Student: The site on this target, a LuxR family transcriptional regulator from Lactobacillaceae, mixes oily and aromatic side chains with lysines and arginines. How does a minibinder cover such a surface while accommodating its charges?

The target is: MDADTSRKQVTKEELMNPKRKQELLDQYAKIEIDYGVIQLKNKANGKIYIAAVPNLKNRWSFYQQNLNNGSFPNPDLLADWRKYGAENFEFSELYRKDATDVLNMRYTLKELKKEWLTKLQPFGDHGYNQPMKEL

The starting binder is: MSKDEYMNQPDSKEELYEQFDGPGDPGTILMAVLDLPPKTRKQALKFLAENGVISQKSYDKGTEVAIEELFELFDKKLKQ

In silico complex, binder last:
């Protein structure tokens, strides 16, 4: 009988076919994605929050959803969201660019965020971001 | 600091959050994970499990299983 479990197609998880994985990677390369910088502004106190993101699609509804449910990892922003309400926040896109030719998105976003944080200084009384040199 | 040292620094929770678009696009999430150095990949997958993007069970079984779940999520999205 079959006593050898070591060679099993223990298909319980069914690892995806490597050819299908390659097809998925090829399909992703064809998707048109814009990356960029967003700003959330608290109109009641003028504080801003800056983020560089790899995909601008649906970012406003994303922030609303995560700030409403308390999952957002910025306690000062979350506290003010709760105190002033979503209607006091204004969402803006500050920068948008096609991601097609980006060689390393993580590096690109880190440099982009550094540029915009330097320009806008959204720290302390001016915003919700952490200073770049706190490490 | 060299570019390699800069890129190997651990990401903050906010940086991980920004990179993964939260519960948004499975393709963007998968590619962000695949672009990470192997050591930081486990950190990212832990973050994704804690935020419900992948199951904690898949994360507990190892990095390969967790990445497999991300492929499955992307595949499922494209078939809709």
């Amino acid at each position: 009988m079959d006593a050898d479990t070591s060679r099993k197609q223990v298909t319980k998880e069914e690892l995806m076919n490597p050819k299908r994985k390659q097809e998925l990677l090829d399909q992703y390369a064809k998707i048109e994605i814009d990356y960029g910088v967003i700003q959330l502004k608290n109109k009641a106190n003028g504080k801003i929050y800056i983020a560089a993101v790899p995909n601008l699609k649906n970012r406003w509804s994303f922030y609303q959803q995560n700030l409403n449910n308390g999952s957002f990892p910025n306690p000062d922003l979350l506290a003010d969201w709760r105190k002033y309400g979503a209607e006091n926040f204004e969402f803006s896109e500050l920068y948008r660019k096609d991601a097609t030719d980006v060689l390393n998105m993580r590096y690109t976003l880190k440099e982009l965020k550094k540029e915009w944080l330097t320009k806008l200084q959204p720290f302390g009384d001016h915003g919700y971001n952490q200073p770049m040199k706190e490490l | 600091m060299s570019k390699d040292e800069y890129m190997n620094q651990p990401d903050s929770k906010e940086e991980l959050y920004e990179q993964f678009d939260g519960p948004g696009d499975p393709g963007t999430i998968l590619m962000a994970v695949l672009d990470l150095p192997p050591k930081t990949r486990k950190q990212a997958l832990k973050f994704l499990a804690e935020n419900g993007v992948i199951s904690q069970k898949s994360y507990d079984k190892g990095t390969e299983v967790a990445i497999e779940e991300l492929f499955e999520l992307f595949d499922k999205k494209l078939k809709q």

Tutor: We can compare candidates with the parent sequence, meaning the best design so far. All structures and binding effects here are computed, not measured. Mutations always belong to the binder, and the residues they touch to the target, unless I say otherwise.

Student: Binder Y17 rests against target F62, N66, F72 and P73, while K61 has no steady target partner. Is binding lost with Y17L+K61N?

Tutor: No, it's predicted to be preserved, and the parent stays. Leucine keeps those contacts except N66, so a smaller hydrophobic group seems sufficient.

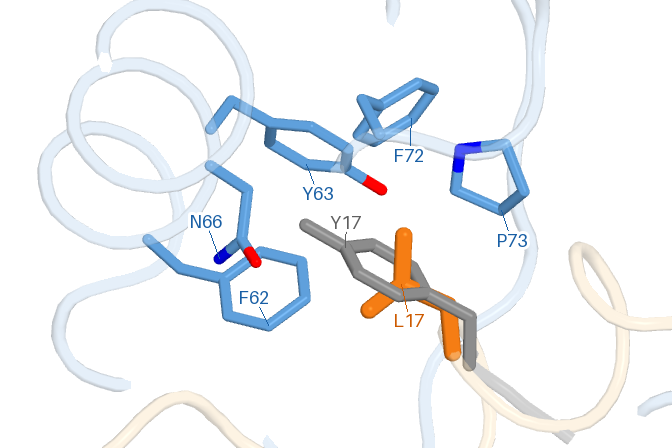
Y17L beside target F62, N66, F72 and P73, with the old side chain gray, the new one orange and target residues blue. In every panel, a dashed line is a polar contact in that particular model; some don't hold up in repeat predictions, and the text doesn't count them.

Student: Neither A32 nor D35, in binder helix 3, steadily touches the target. What is the expected affinity change for A32L+D35Q?

Tutor: An increase, making this the parent sequence. L32 settles against target P54 and M105, while Q35 grazes L103 and M105. Added hydrophobic packing probably helps, though neither mutation is tested alone.

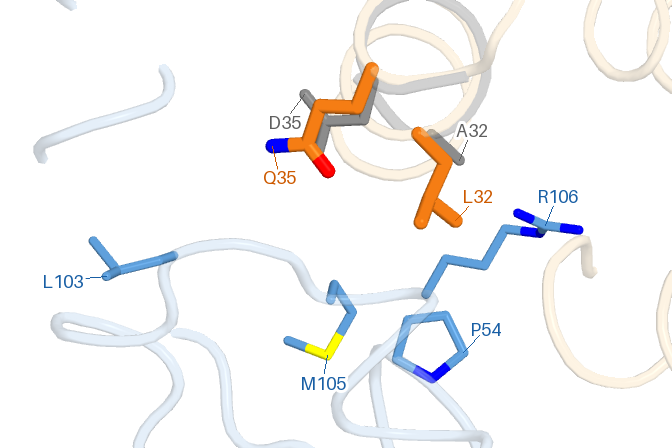
A32L+D35Q near target P54, L103 and M105.

Student: In helix 6, F71 lies against target M16, K21 and L25, while K61 now pairs with the target's E14. Does K61R+F71H undermine what the parent does well?

Tutor: Yes, severely, in the prediction. R61 loses the salt bridge, H71 touches L24 and hydrogen-bonds to Y28, and the binder shifts. A polar ring likely suits this oily patch poorly.

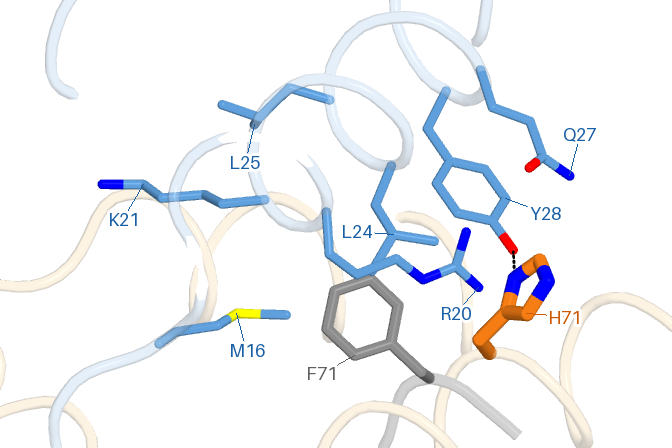
F71H among target M16, K21, L24, L25 and Y28.

Student: Binder Q19 only brushes P54 and R106. Does Q19G+F71E, replacing that same phenylalanine, impair binding?

Tutor: Yes, predicted binding is greatly impaired, with no reliable placement from which to read contacts. Burying a charge could be costly, and glycine may also loosen helix 2.

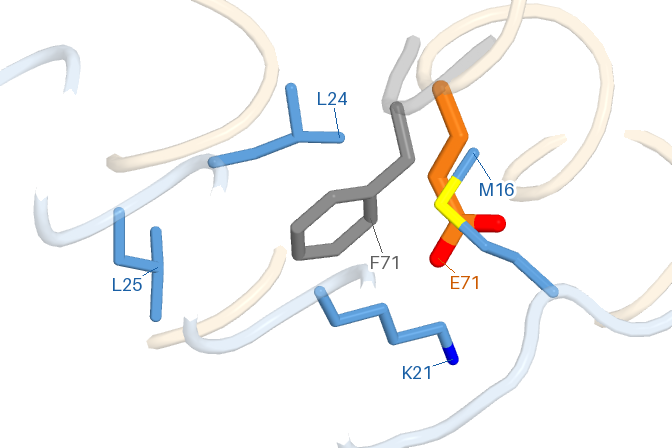
F71E, overlaid on the parent's pose, near target M16, K21, L24 and L25.

Student: Binder E18 touches A51, forms a backbone hydrogen bond with R59 and pairs with K113. Is binding diminished when it changes alongside Q19, in E18F+Q19R?

Tutor: No, modelled binding is undiminished, and the parent stays. F18 spreads over Y49, A51, V53, Y63, F72 and P73, while R19 approaches positive R106 and K110. Extra packing may offset poorer electrostatics.

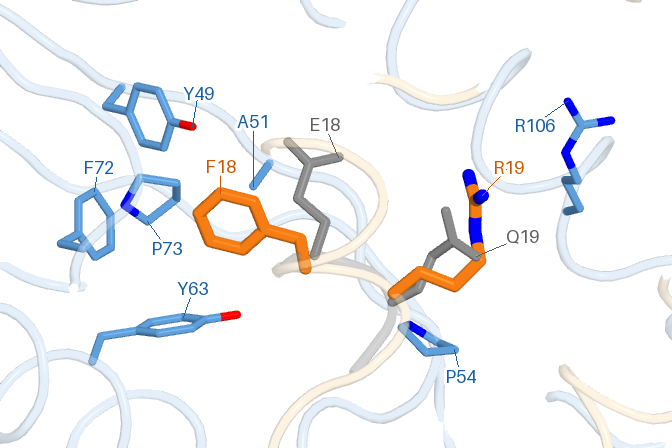
E18F+Q19R with target Y49, Y63, F72 and R106.

Student: Binder F74 contacts L24, Y28 and I31, while N51 has no lasting partner. Is binding lost with N51L+F74M?

Tutor: Yes, predicted binding declines. M74 retains L24 and Y28 but not I31. A flexible chain may fit less well than a ring, although N51L could contribute.

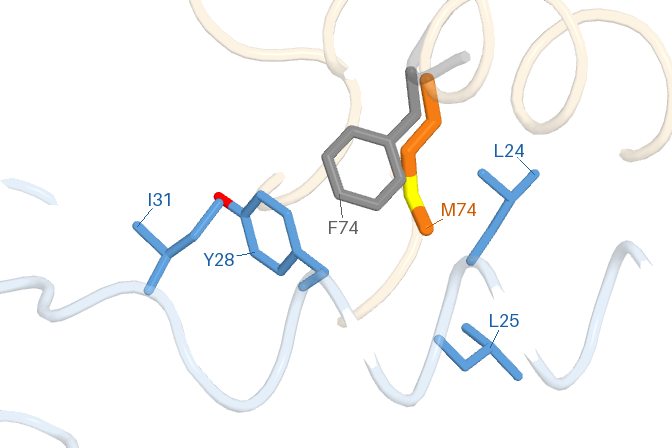
F74M beside target L24, Y28 and I31.

Student: In helix 2, binder E14 touches P73 and hydrogen-bonds to N74, and E15 pairs with K110. What affinity change is expected for E14D+E15P?

Tutor: A large decrease, leaving the bound arrangement uncertain. Proline may distort the helix, and the shorter aspartate may fail to reach its partners.

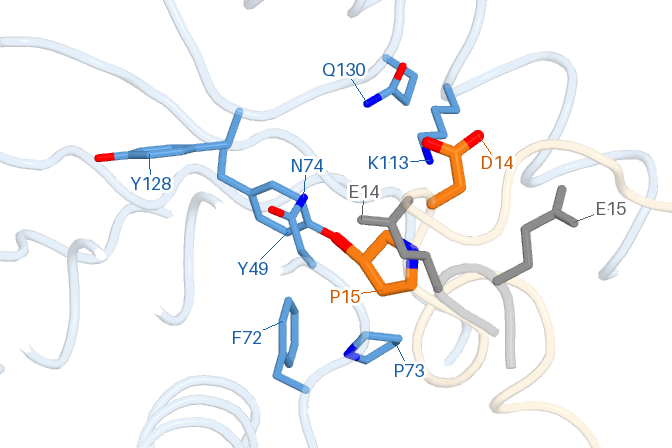
E14D+E15P near target Y49, P73 and N74.

Student: Binder D25, in a loop, hydrogen-bonds to N55. Does E14W+D25H, which also alters the contact with P73 and N74, undermine the parent?

Tutor: Yes, modelled binding is far weaker. W14 hydrogen-bonds to Y49 and touches F72, P73 and N74, but H25 loses N55. Either that loss or tryptophan's bulk could be responsible.

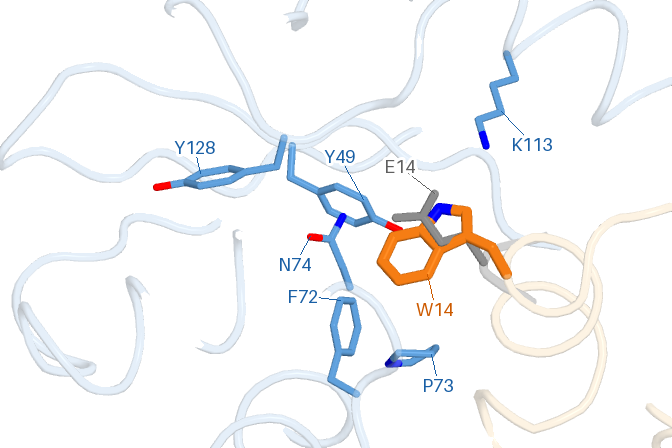
E14W among target Y49, F72, P73 and N74.

Student: Binder K3 leans on Y107. E68 touches L15, bonds to M16's backbone and pairs with K21. Does K3F+E68D impair binding?

Tutor: No, it improves predicted binding and becomes the parent. F3 stays on Y107, while D68 keeps those interactions and adds packing against M16. Aromatic contact, a snugger acid or both may help.

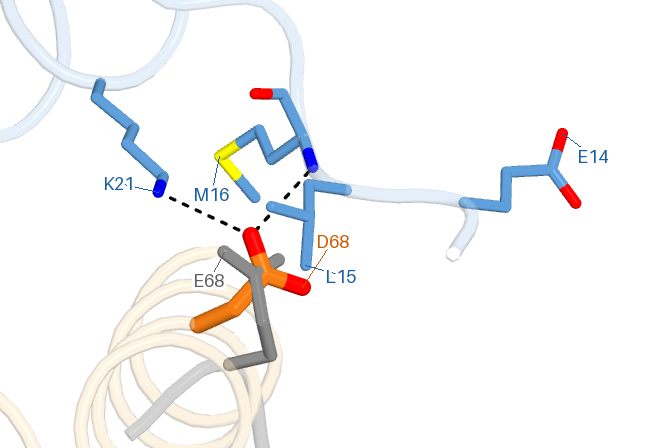
E68D beside target L15, M16 and K21.

Student: Binder Y6 touches Y107, K110 and L135 and hydrogen-bonds to E111, while E15 pairs with K110. Is binding diminished in Y6Q+E15A?

Tutor: No, it is computed to be about equal, so the parent stays. Q6 merely skims Y107 and A15 makes no steady contact, suggesting the old interactions are dispensable.

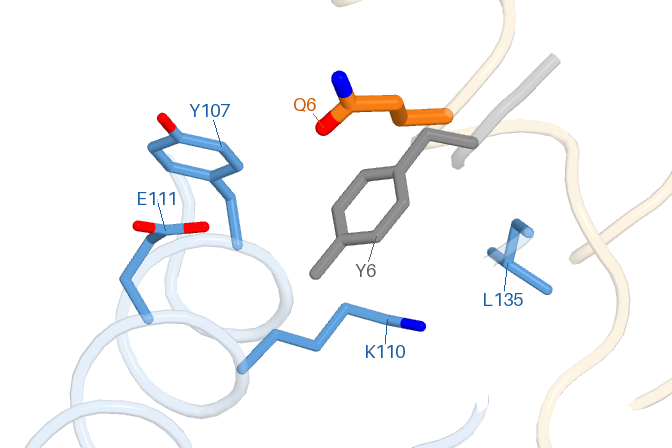
Y6Q near target Y107, K110, E111 and L135.

Student: Binder E14 hydrogen-bonds to N74, and Y17 to N66 amid F62, F72 and P73. Is binding lost with E14Y+Y17L?

Tutor: Yes, predicted binding falls steeply. Y14 bonds to P73's backbone and touches N74 and Q130, while L17 gives up N66. Since an earlier candidate tolerates Y17L, replacing the glutamate is the likelier cause.

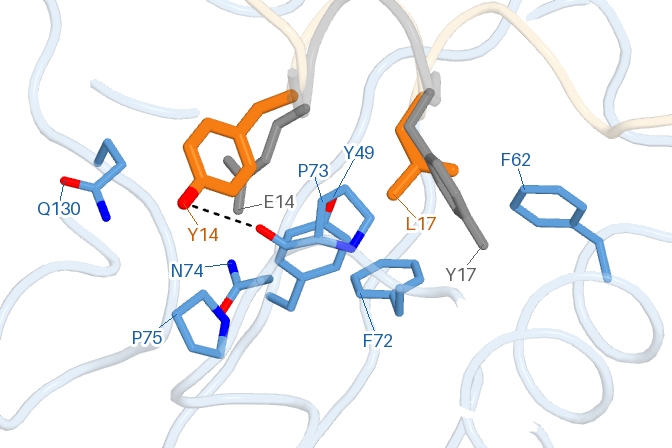
E14Y+Y17L with target F62, F72, P73, N74 and Q130.

Student: Binder G27 just reaches Y28, which F74 contacts along with L24 and I31. What is the expected affinity change for G27V+F74Y?

Tutor: A large decrease. V27 presses on Y28, while Y74 loses I31 and hydrogen-bonds to the backbones of L24 and Y28. Enlarging both residues may crowd this spot.

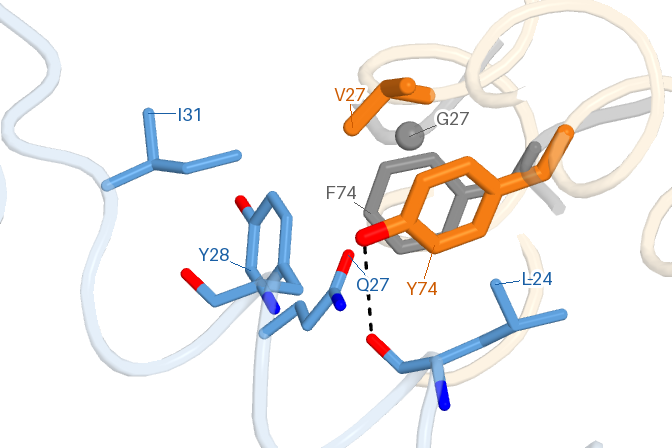
G27V+F74Y around target L24, Y28 and I31.

Student: In the binder's loops, D11 forms salt bridges with R106 and K110, and D21 touches F62. Does D11M+D21M undermine the parent's strengths?

Tutor: No, it builds on them, with a large predicted gain, and becomes the parent. M21 lies against F62, M11 hardly reaches R106, and binder Y6 gains a backbone hydrogen bond with R106. Methionine plausibly suits F62's ring better than a charge does, but the credit belongs to the pair.

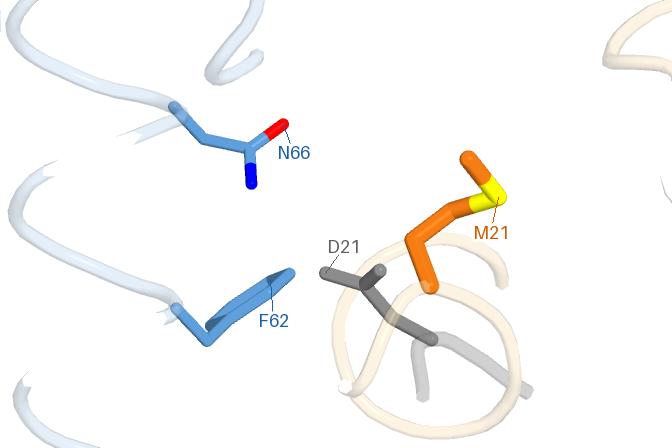
D21M beside target F62 and N66.

Student: Binder M7 touches N104 and R106, with a backbone hydrogen bond to the latter, and Q19 now contacts P54 and L109. Does M7F+Q19I impair binding?

Tutor: Yes, modelled binding is impaired. F7 trades R106 for Y107, and I19 moves to R106. Binder positions 6 and 7 both lose their backbone bonds with that arginine, which may explain the decline.

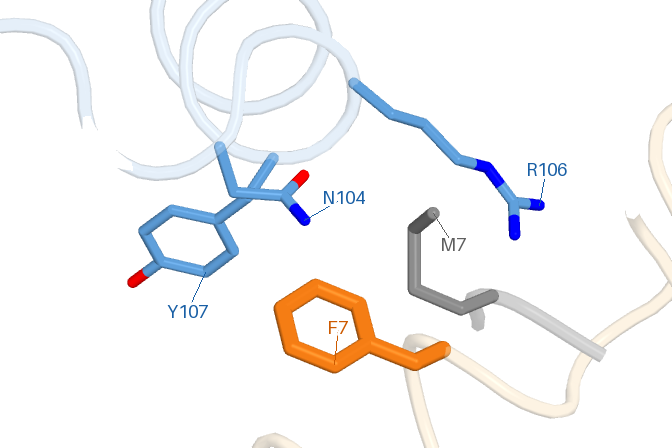
M7F near target N104, R106 and Y107.

Student: Binder E18 now hydrogen-bonds to Y49 and Y63 and pairs with R59, while D75 pairs with R20 and touches L24. Is binding diminished in E18F+D75L?

Tutor: No, it is predicted to hold, and the parent stays. F18 again covers the aromatic patch, and L75 meets L15. Hydrophobic packing may compensate for the lost polar interactions.

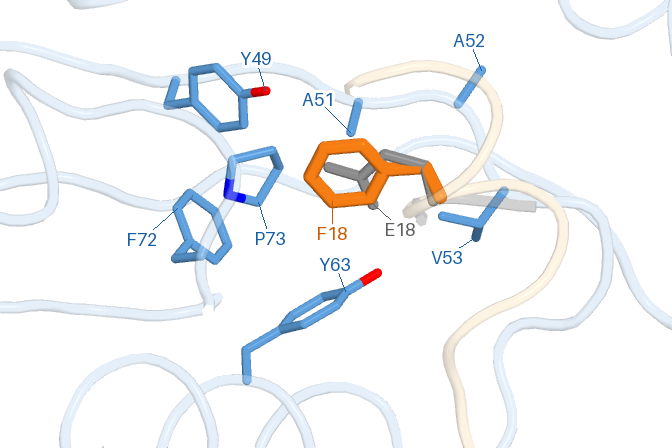
E18F among target Y49, A51, V53, Y63, F72 and P73.

Student: Binder L32 sits on P54 and M105, and F74 on L24, Y28 and I31. Is binding lost with L32I+F74H?

Tutor: No, computed binding is preserved, without displacing the parent. I32 keeps both partners, while H74 retains L24 and Y28 and bonds to L24's backbone. Methionine, tyrosine and histidine all lose I31, so that loss cannot explain their different outcomes. A compact ring may matter more.

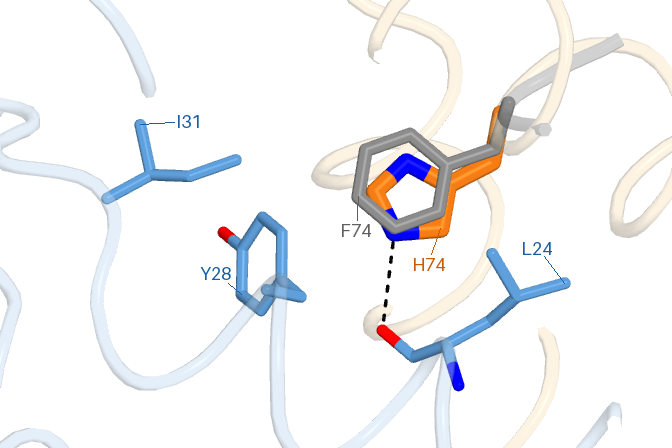
F74H beside target L24, Y28 and I31.

Student: Which candidate ranks best overall?

Tutor: The one carrying K3F+D11M+D21M+A32L+D35Q+E68D. It is predicted to bind far better than the start, with a confidently modelled interface.

Its sequence is: MSFDEYMNQPMSKEELYEQFMGPGDPGTILMLVLQLPPKTRKQALKFLAENGVISQKSYDKGTEVAIDELFELFDKKLKQ

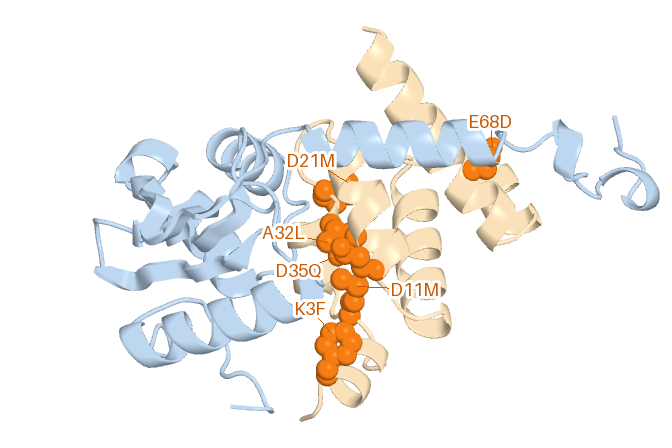
The final complex, with the target pale blue, the binder pale orange and side chains that differ from the start as orange spheres.

Student: So what does this target want from a binder?

Tutor: The mutations come in pairs, so single-position preferences are inferences. The predictions favor hydrophobic coverage: binder F71 against target M16, L24 and L25, a compact ring at 74 against Y28, leucine or isoleucine at 32 against P54 and M105, M21 on F62, and F3 on Y107.

They also favor glutamate at binder position 14 near Y49 and N74, aspartate at 68 for K21, D25 for N55, and M7 with its backbone bond to R106. Binder M11 and Q35 accompany gains, while positions 6, 15, 17, 18 and 75 tolerate some change.

They disfavor polar or charged residues at binder position 71, large aromatics at 14, added bulk at 27 and 74 together, and probably proline or glycine in helix 2.